# Designing a minibinder for a bacterial acyl-CoA thioesterase

The target is a bacterial acyl-CoA thioesterase, an enzyme that hydrolyses acyl-CoA thioesters. Its binding site combines an exposed strand edge with a neighbouring helix and loops.

Target sequence: MFRHQHRVSYAECTVGNHIYHSRYLDLLEAARGEFLRSLGTTVLELQERDCIFPVVEARLRYKAPARYDDLLTIEVWPTLVEKVRVNFGHRILNQNGKLILEAETFHVCTGIDEKPKRVPEELAAKIQPHLQSSLFS

Starting binder, 83 residues: MIRYRITVRNPSPEVQRLLDELLNSLIFDLLENGVEVDGLTAPPSIEAVVADPEVVRMVDRYIEEMREVADEGGLEVVKERVG

Predicted complex (target, then binder):
Amino acid sequence: MFRHQHRVSYAECTVGNHIYHSRYLDLLEAARGEFLRSLGTTVLELQERDCIFPVVEARLRYKAPARYDDLLTIEVWPTLVEKVRVNFGHRILNQNGKLILEAETFHVCTGIDEKPKRVPEELAAKIQPHLQSSLFS
Amino acid sequence: MIRYRITVRNPSPEVQRLLDELLNSLIFDLLENGVEVDGLTAPPSIEAVVADPEVVRMVDRYIEEMREVADEGGLEVVKERVG
Repeated sequence: MFRHQHRVSYAECTVGNHIYHSRYLDLLEAARGEFLRSLGTTVLELQERDCIFPVVEARLRYKAPARYDDLLTIEVWPTLVEKVRVNFGHRILNQNGKLILEAETFHVCTGIDEKPKRVPEELAAKIQPHLQSSLFS
Repeated sequence: MIRYRITVRNPSPEVQRLLDELLNSLIFDLLENGVEVDGLTAPPSIEAVVADPEVVRMVDRYIEEMREVADEGGLEVVKERVG
């Protein structure tokens, strides 16, 4: 299981001292970027090869608030790799092991022109060994 | 218990900002009352099941406030008794 740690900053929080709900998507994106880096590639390298992965949908389960200075562990795994589609599962735990959030993101591989294209075979091969079950059946 | 589903449709940019702030506050208040919240992004929506009548009144107040801010037809609310 790939894990990425993130310390919650003031910039991510509302006046009520909890993460603004849409900021979770930014944290998930950063963790996915680190997952790709662990496979030997980066979002930038893929973009330079005219390959990007826009999120077409996300599904989230908010379990508990996260607050300033929490140390979050963000787990990331691929749930699907198909010809033009890639999906990721995510789980966020706080420093006490409390479940904060579960999420799944649904992606389509496109060029910069946003037209669908095939997931690079090299990338698909690197992702395939890490496949795990979807959070939302 | 009462199931709520609140969906935001095609808001103008200024309305989007206001509704997003209200949704954020609603999600937080639900979590503080032990209510889990499901969310989608296309279109933006949340869903929760609420048993406590005081929490039901709180959610109804948020919905009233969101309706005052929303563009015509820009807020879909499903409220149904379950169990």

The binder's first helix lies against target Y20, H21 and Y62 to P65, while its second strand pairs with the target strand around L60. All structures and binding effects here are computed rather than measured. Each variant is made from, and compared with, the working design, meaning the best so far.

## Variant 1: L31I

Problem: Binder L31, in the first helix, rests against target Y62, K63, A64 and P65. What would you expect from L31I?

Solution: Expect roughly unchanged binding. Isoleucine reaches the same residues, suggesting that either hydrophobic shape fits. The working design keeps L31.

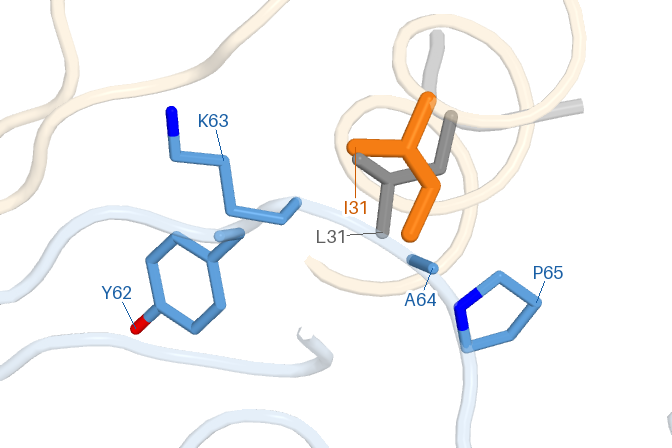
L31I beside target Y62 to P65, with the old side chain gray, the new one orange and target residues blue. These views use one predicted model apiece and draw its polar contacts as dashes; the text follows the consensus of the predictions, so the two can differ.

## Variant 2: N24S

Problem: Binder N24, in the first helix, touches target Y20 and hydrogen-bonds to the side chain and backbone of H21. Does N24S weaken binding?

Solution: No, it is predicted to strengthen it, and S24 is carried forward. Serine keeps the H21 bonds, and its backbone bonds to target H18. Binder E21 and L23 also gain contact with target Y20 and H21, respectively, so the helix may settle more favorably.

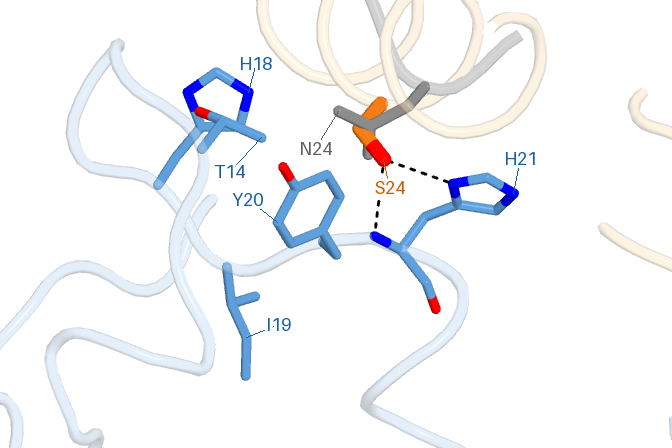
N24S with target H18, Y20 and H21.

## Variant 3: L23H

Problem: Binder L23, in the same helix, now leans on target H21. Is the L23H variant predicted to be the better binder?

Solution: No, it is predicted to be worse, so L23 stays. Histidine only grazes H21, and its polar ring probably replaces leucine's hydrophobic surface poorly.

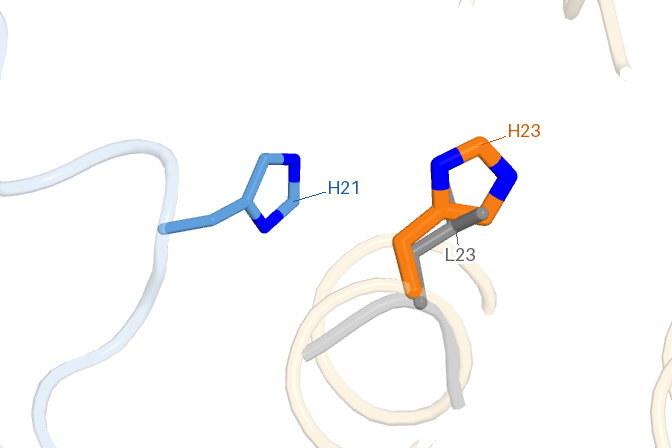
L23H with target H21.

## Variant 4: L31E

Problem: Binder L31 still covers target Y62 to P65. What would you expect if L31E were applied?

Solution: Expect weaker binding, so L31 remains. Glutamate bonds to the backbone of target A64 but loses Y62, while binder E36 gains a salt bridge to target R61. Since isoleucine is tolerated, hydrophobic contact with Y62 seems worth more than these polar gains.

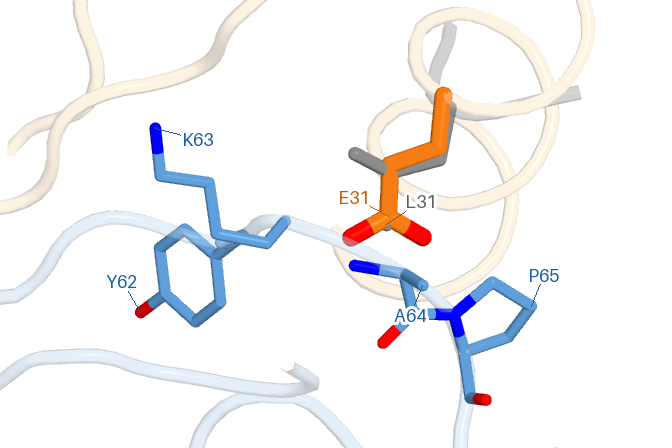
L31E with target Y62, K63, A64 and P65.

## Variant 5: S24D

Problem: Binder S24 touches target Y20, bonds to H21 and reaches H18 through its own backbone. Does S24D weaken binding?

Solution: No, modelled binding strengthens, and D24 joins the working design. Its side chain bonds to both histidines, which may explain the gain, as a carboxylate is a good hydrogen-bond acceptor. Binder D20 gains contacts with target Y20, while the E21 and L23 side chains lose their target contacts.

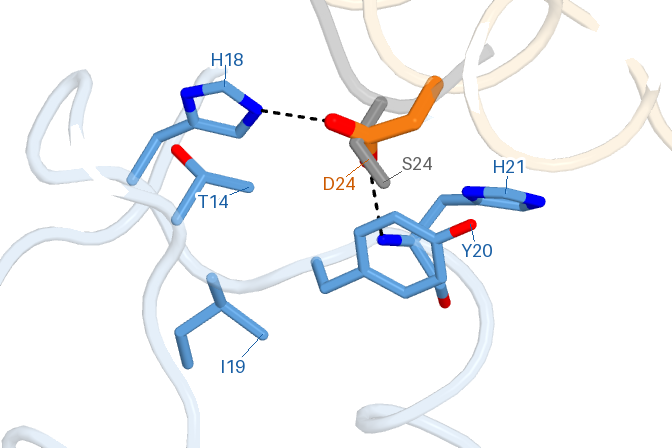
S24D with target H18, Y20 and H21.

## Variant 6: A42I

Problem: Binder A42, in the loop after the second strand, bonds through its backbone to target E57. Is A42I predicted to bind better?

Solution: No, it is predicted to be far worse, and A42 stays. Isoleucine loses that bond and only brushes target V56 and E57. Its branched bulk may push the loop out of position.

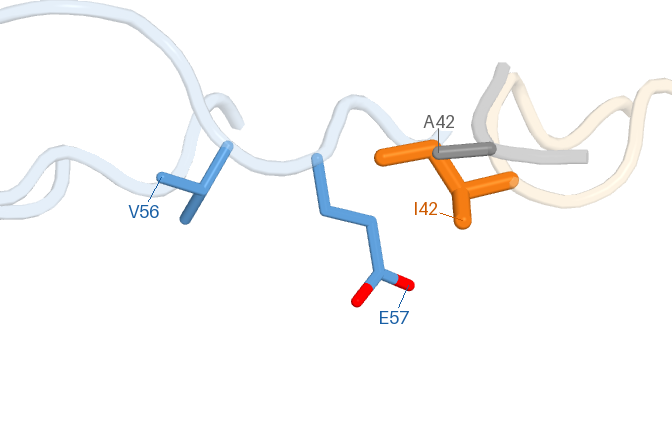
A42I with target V56 and E57.

## Variant 7: T41R

Problem: Binder T41, in the same loop, uses both backbone and side chain to hydrogen-bond with target E57 and A58. What would you expect from T41R?

Solution: Expect much weaker binding, so T41 is retained. No reliable bound arrangement emerges, leaving no contacts to interpret. Arginine may simply be too long for the space.

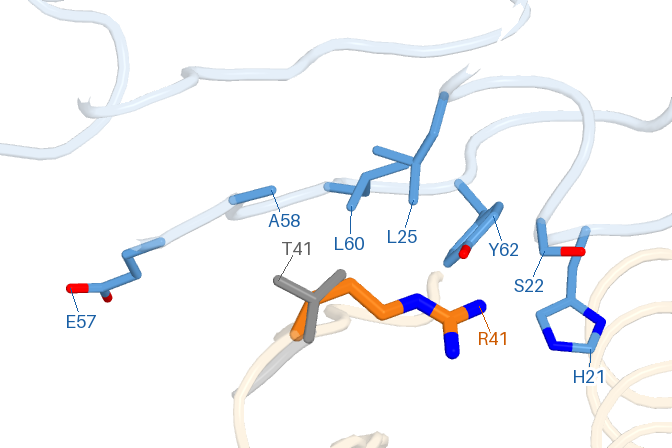
T41R with target L25, E57, A58 and L60.

## Variant 8: D20W

Problem: Binder D20, in the first helix, lies against target Y20 and hydrogen-bonds to Y20 and H21. Does D20W weaken binding?

Solution: Yes, the predicted loss is large, and D20 stays. Tryptophan keeps only the backbone bond to Y20, suggesting that the carboxylate's bonds matter more here than a broad aromatic surface.

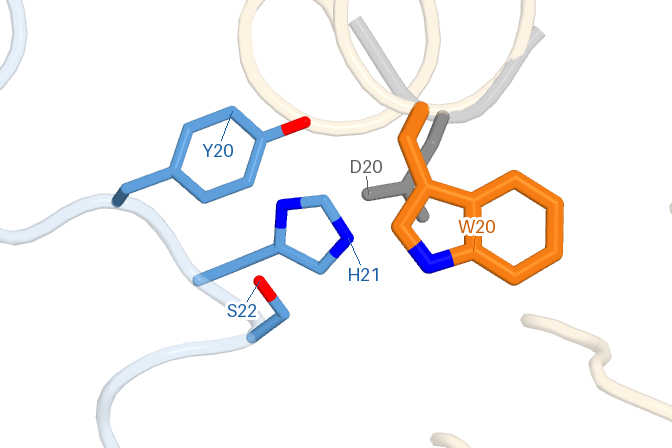
D20W with target Y20, H21 and S22.

## Variant 9: E36R

Problem: Binder E36, in the loop before the second strand, lies along target K63 and forms a salt bridge with it. Is E36R predicted to be the better binder?

Solution: No, it is predicted to be much worse, so E36 remains. Arginine still touches K63, but the neighbouring positive charges probably repel. The salt bridge from binder D38 to target R61 also disappears.

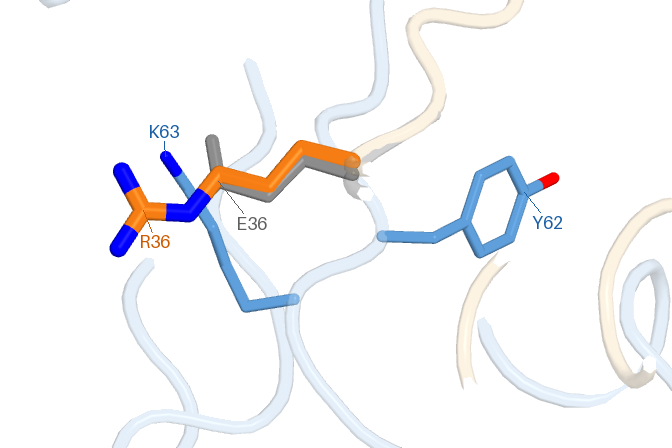
E36R with target Y62 and K63.

## Variant 10: T41Y

Problem: Binder T41 ties its loop to target E57 and A58, partly through its hydroxyl. What would you expect if T41Y were applied?

Solution: Expect far weaker binding, and the substitution is dropped. Tyrosine keeps the backbone pairing with A58 and reaches target S22 and L25, but loses threonine's other bonds. Its hydroxyl probably sits too far out to replace them.

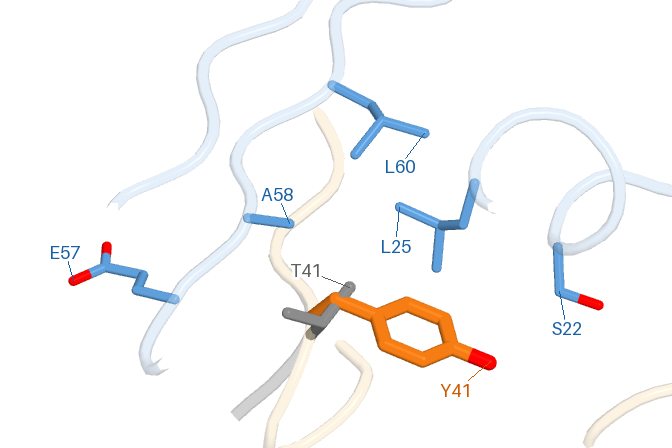
T41Y with target S22, L25, E57 and A58.

## Variant 11: F28Y

Problem: Binder F28, in the first helix, sits against target H18 and P65. Does F28Y weaken binding?

Solution: No, predicted binding looks about the same, and F28 stays. Tyrosine keeps those contacts and bonds to the backbone of target I19. That gain may be offset as binder L31 loses target P65 and binder E32 loses its salt bridge to target R67.

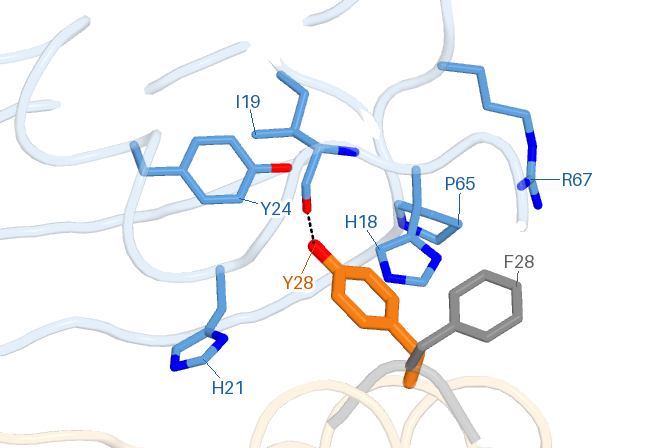
F28Y with target H18, I19, P65 and R67.

## Variant 12: F28I

Problem: Binder F28 presents an aromatic ring to target H18 and P65. Is the F28I variant predicted to bind better?

Solution: No, it is predicted to be far worse, so F28 is kept. The binder adopts a different pose, with I28 against target K83, V84 and R118. As tyrosine is tolerated, a ring here probably helps hold the original arrangement.

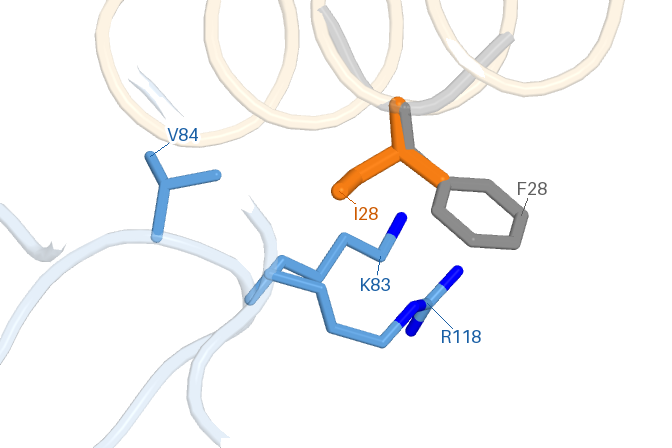
F28I with target K83, V84 and R118, the old binder laid onto the new pose.

## Variant 13: V37M

Problem: Binder V37, in the second strand, touches target Y62 and pairs with its backbone. What would you expect from V37M?

Solution: Expect much weaker binding, so V37 stays. Methionine makes the same contacts, which leaves the loss unexplained. Valine's compact shape and preference for strands may matter.

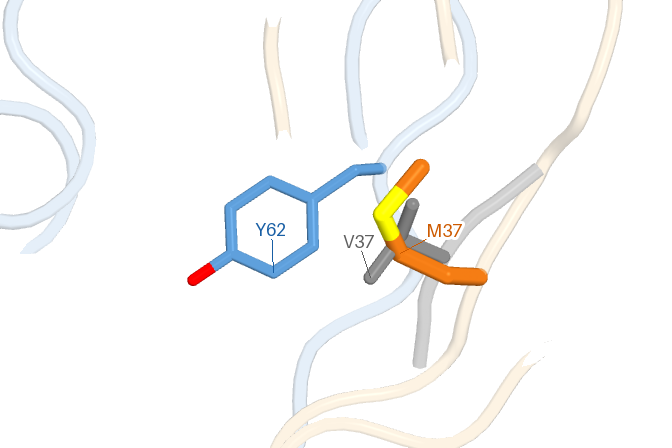
V37M with target Y62.

## Variant 14: T41I

Problem: Binder T41 offers target E57 and A58 a small, branched, polar side chain. Does T41I weaken binding?

Solution: Yes, computed binding falls sharply, and T41 remains. Isoleucine touches target L25, A58 and L60 and keeps the backbone pairing, but loses the other hydrogen bonds. All the replacements tried suggest a need for a small side chain with a hydroxyl near the backbone.

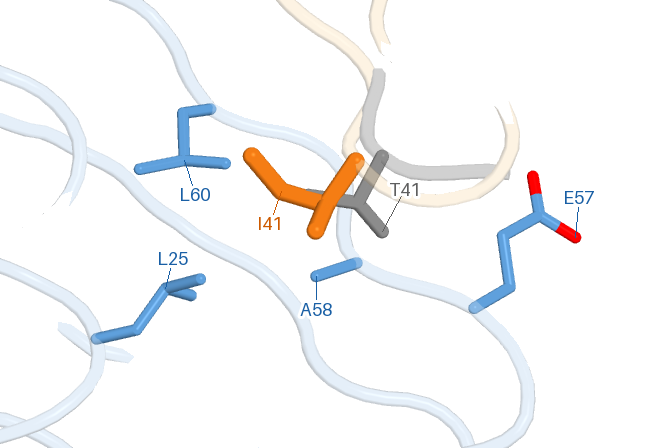
T41I with target L25, E57, A58 and L60.

## Variant 15: V37L

Problem: Binder V37 meets target Y62 through both backbone and side chain. Is V37L predicted to be the better binder?

Solution: No, it is predicted to be far worse, and V37 is retained. The variant cannot be placed reliably on the target. Like methionine, leucine is longer than valine and lacks its beta branch, which may unsettle the strand.

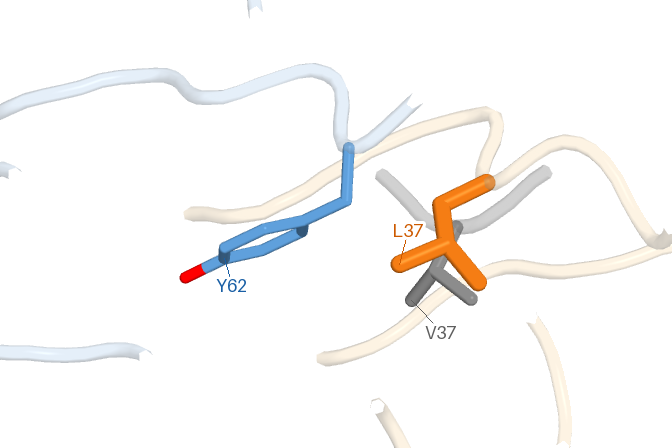
V37L with target Y62, the variant laid onto the earlier design's pose.

## Variant 16: D38N

Problem: Binder D38, in the second strand, forms a salt bridge with target R61. What would you expect from D38N?

Solution: Expect roughly unchanged binding, so D38 stays. Neutral asparagine only skims target L60 and R61, suggesting that this salt bridge contributes little.

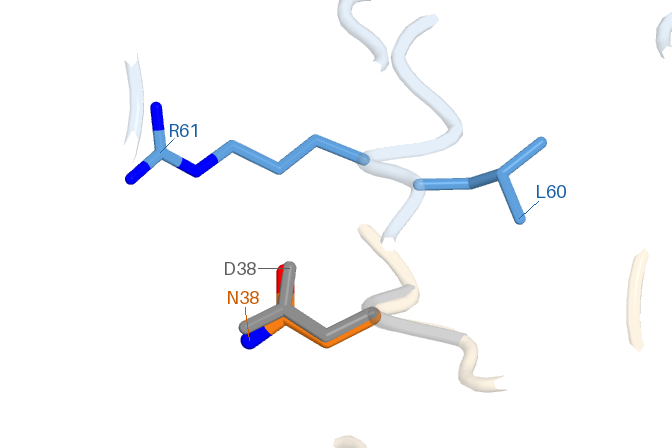
D38N with target L60 and R61.

## Variant 17: L40S

Problem: Binder L40, in the second strand, rests against target E57 and R59. Does L40S weaken binding?

Solution: No, it is predicted to strengthen it, and S40 is adopted. Serine hydrogen-bonds to E57, and binder A42 settles against that residue too, although binder D38 loses its bridge to target R61. A small hydroxyl group probably suits this charged patch better than leucine does.

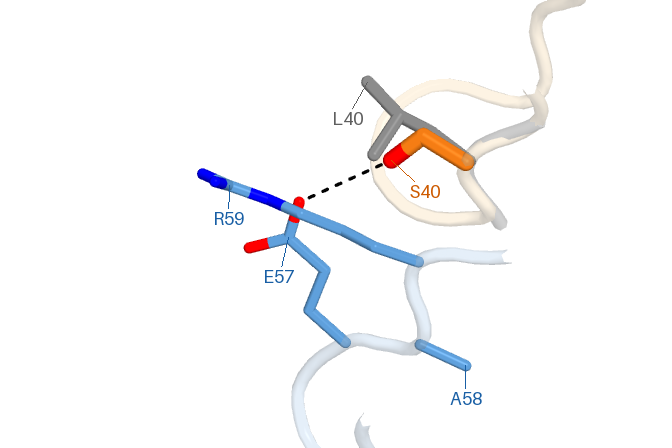
L40S with target E57, A58 and R59.

## The resulting design

The best design overall carries N24D, reached by way of serine, and L40S. It is predicted to bind far better than the starting design, with a confidently modelled interface.

Final sequence: MIRYRITVRNPSPEVQRLLDELLDSLIFDLLENGVEVDGSTAPPSIEAVVADPEVVRMVDRYIEEMREVADEGGLEVVKERVG

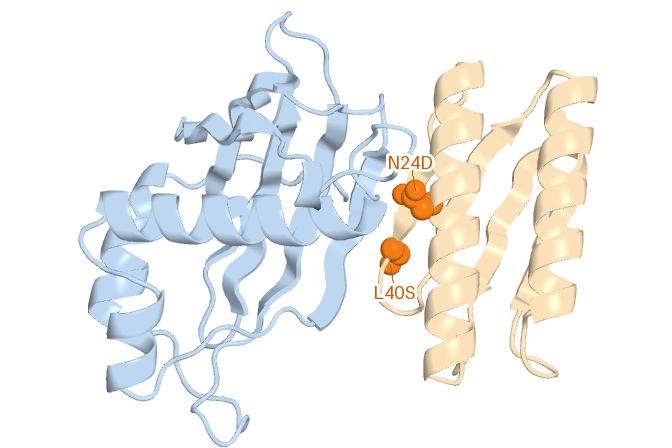
The final complex, with the target pale blue, the binder pale orange and side chains that differ from the start as orange spheres.

## What this target wants

Along the binder's helix, the predictions favor short carboxylates at 20 and 24 for the target patch formed by H18, Y20 and H21. They also favor an aromatic ring at 28, against target H18 and P65, and leucine or isoleucine at 31, against Y62. Binder I27 and E32 contact the target as well, but are not varied.

Along the strand edge, the predictions favor backbone pairing supported by compact side chains: valine at binder position 37, serine at 40, threonine at 41 and alanine at 42. Glutamate at 36 complements target K63, whereas the charge at binder position 38 appears dispensable.

The predictions argue against larger side chains at binder positions 20, 37, 41 and 42, histidine at 23, loss of the ring at 28, negative charge at 31 and positive charge facing target K63.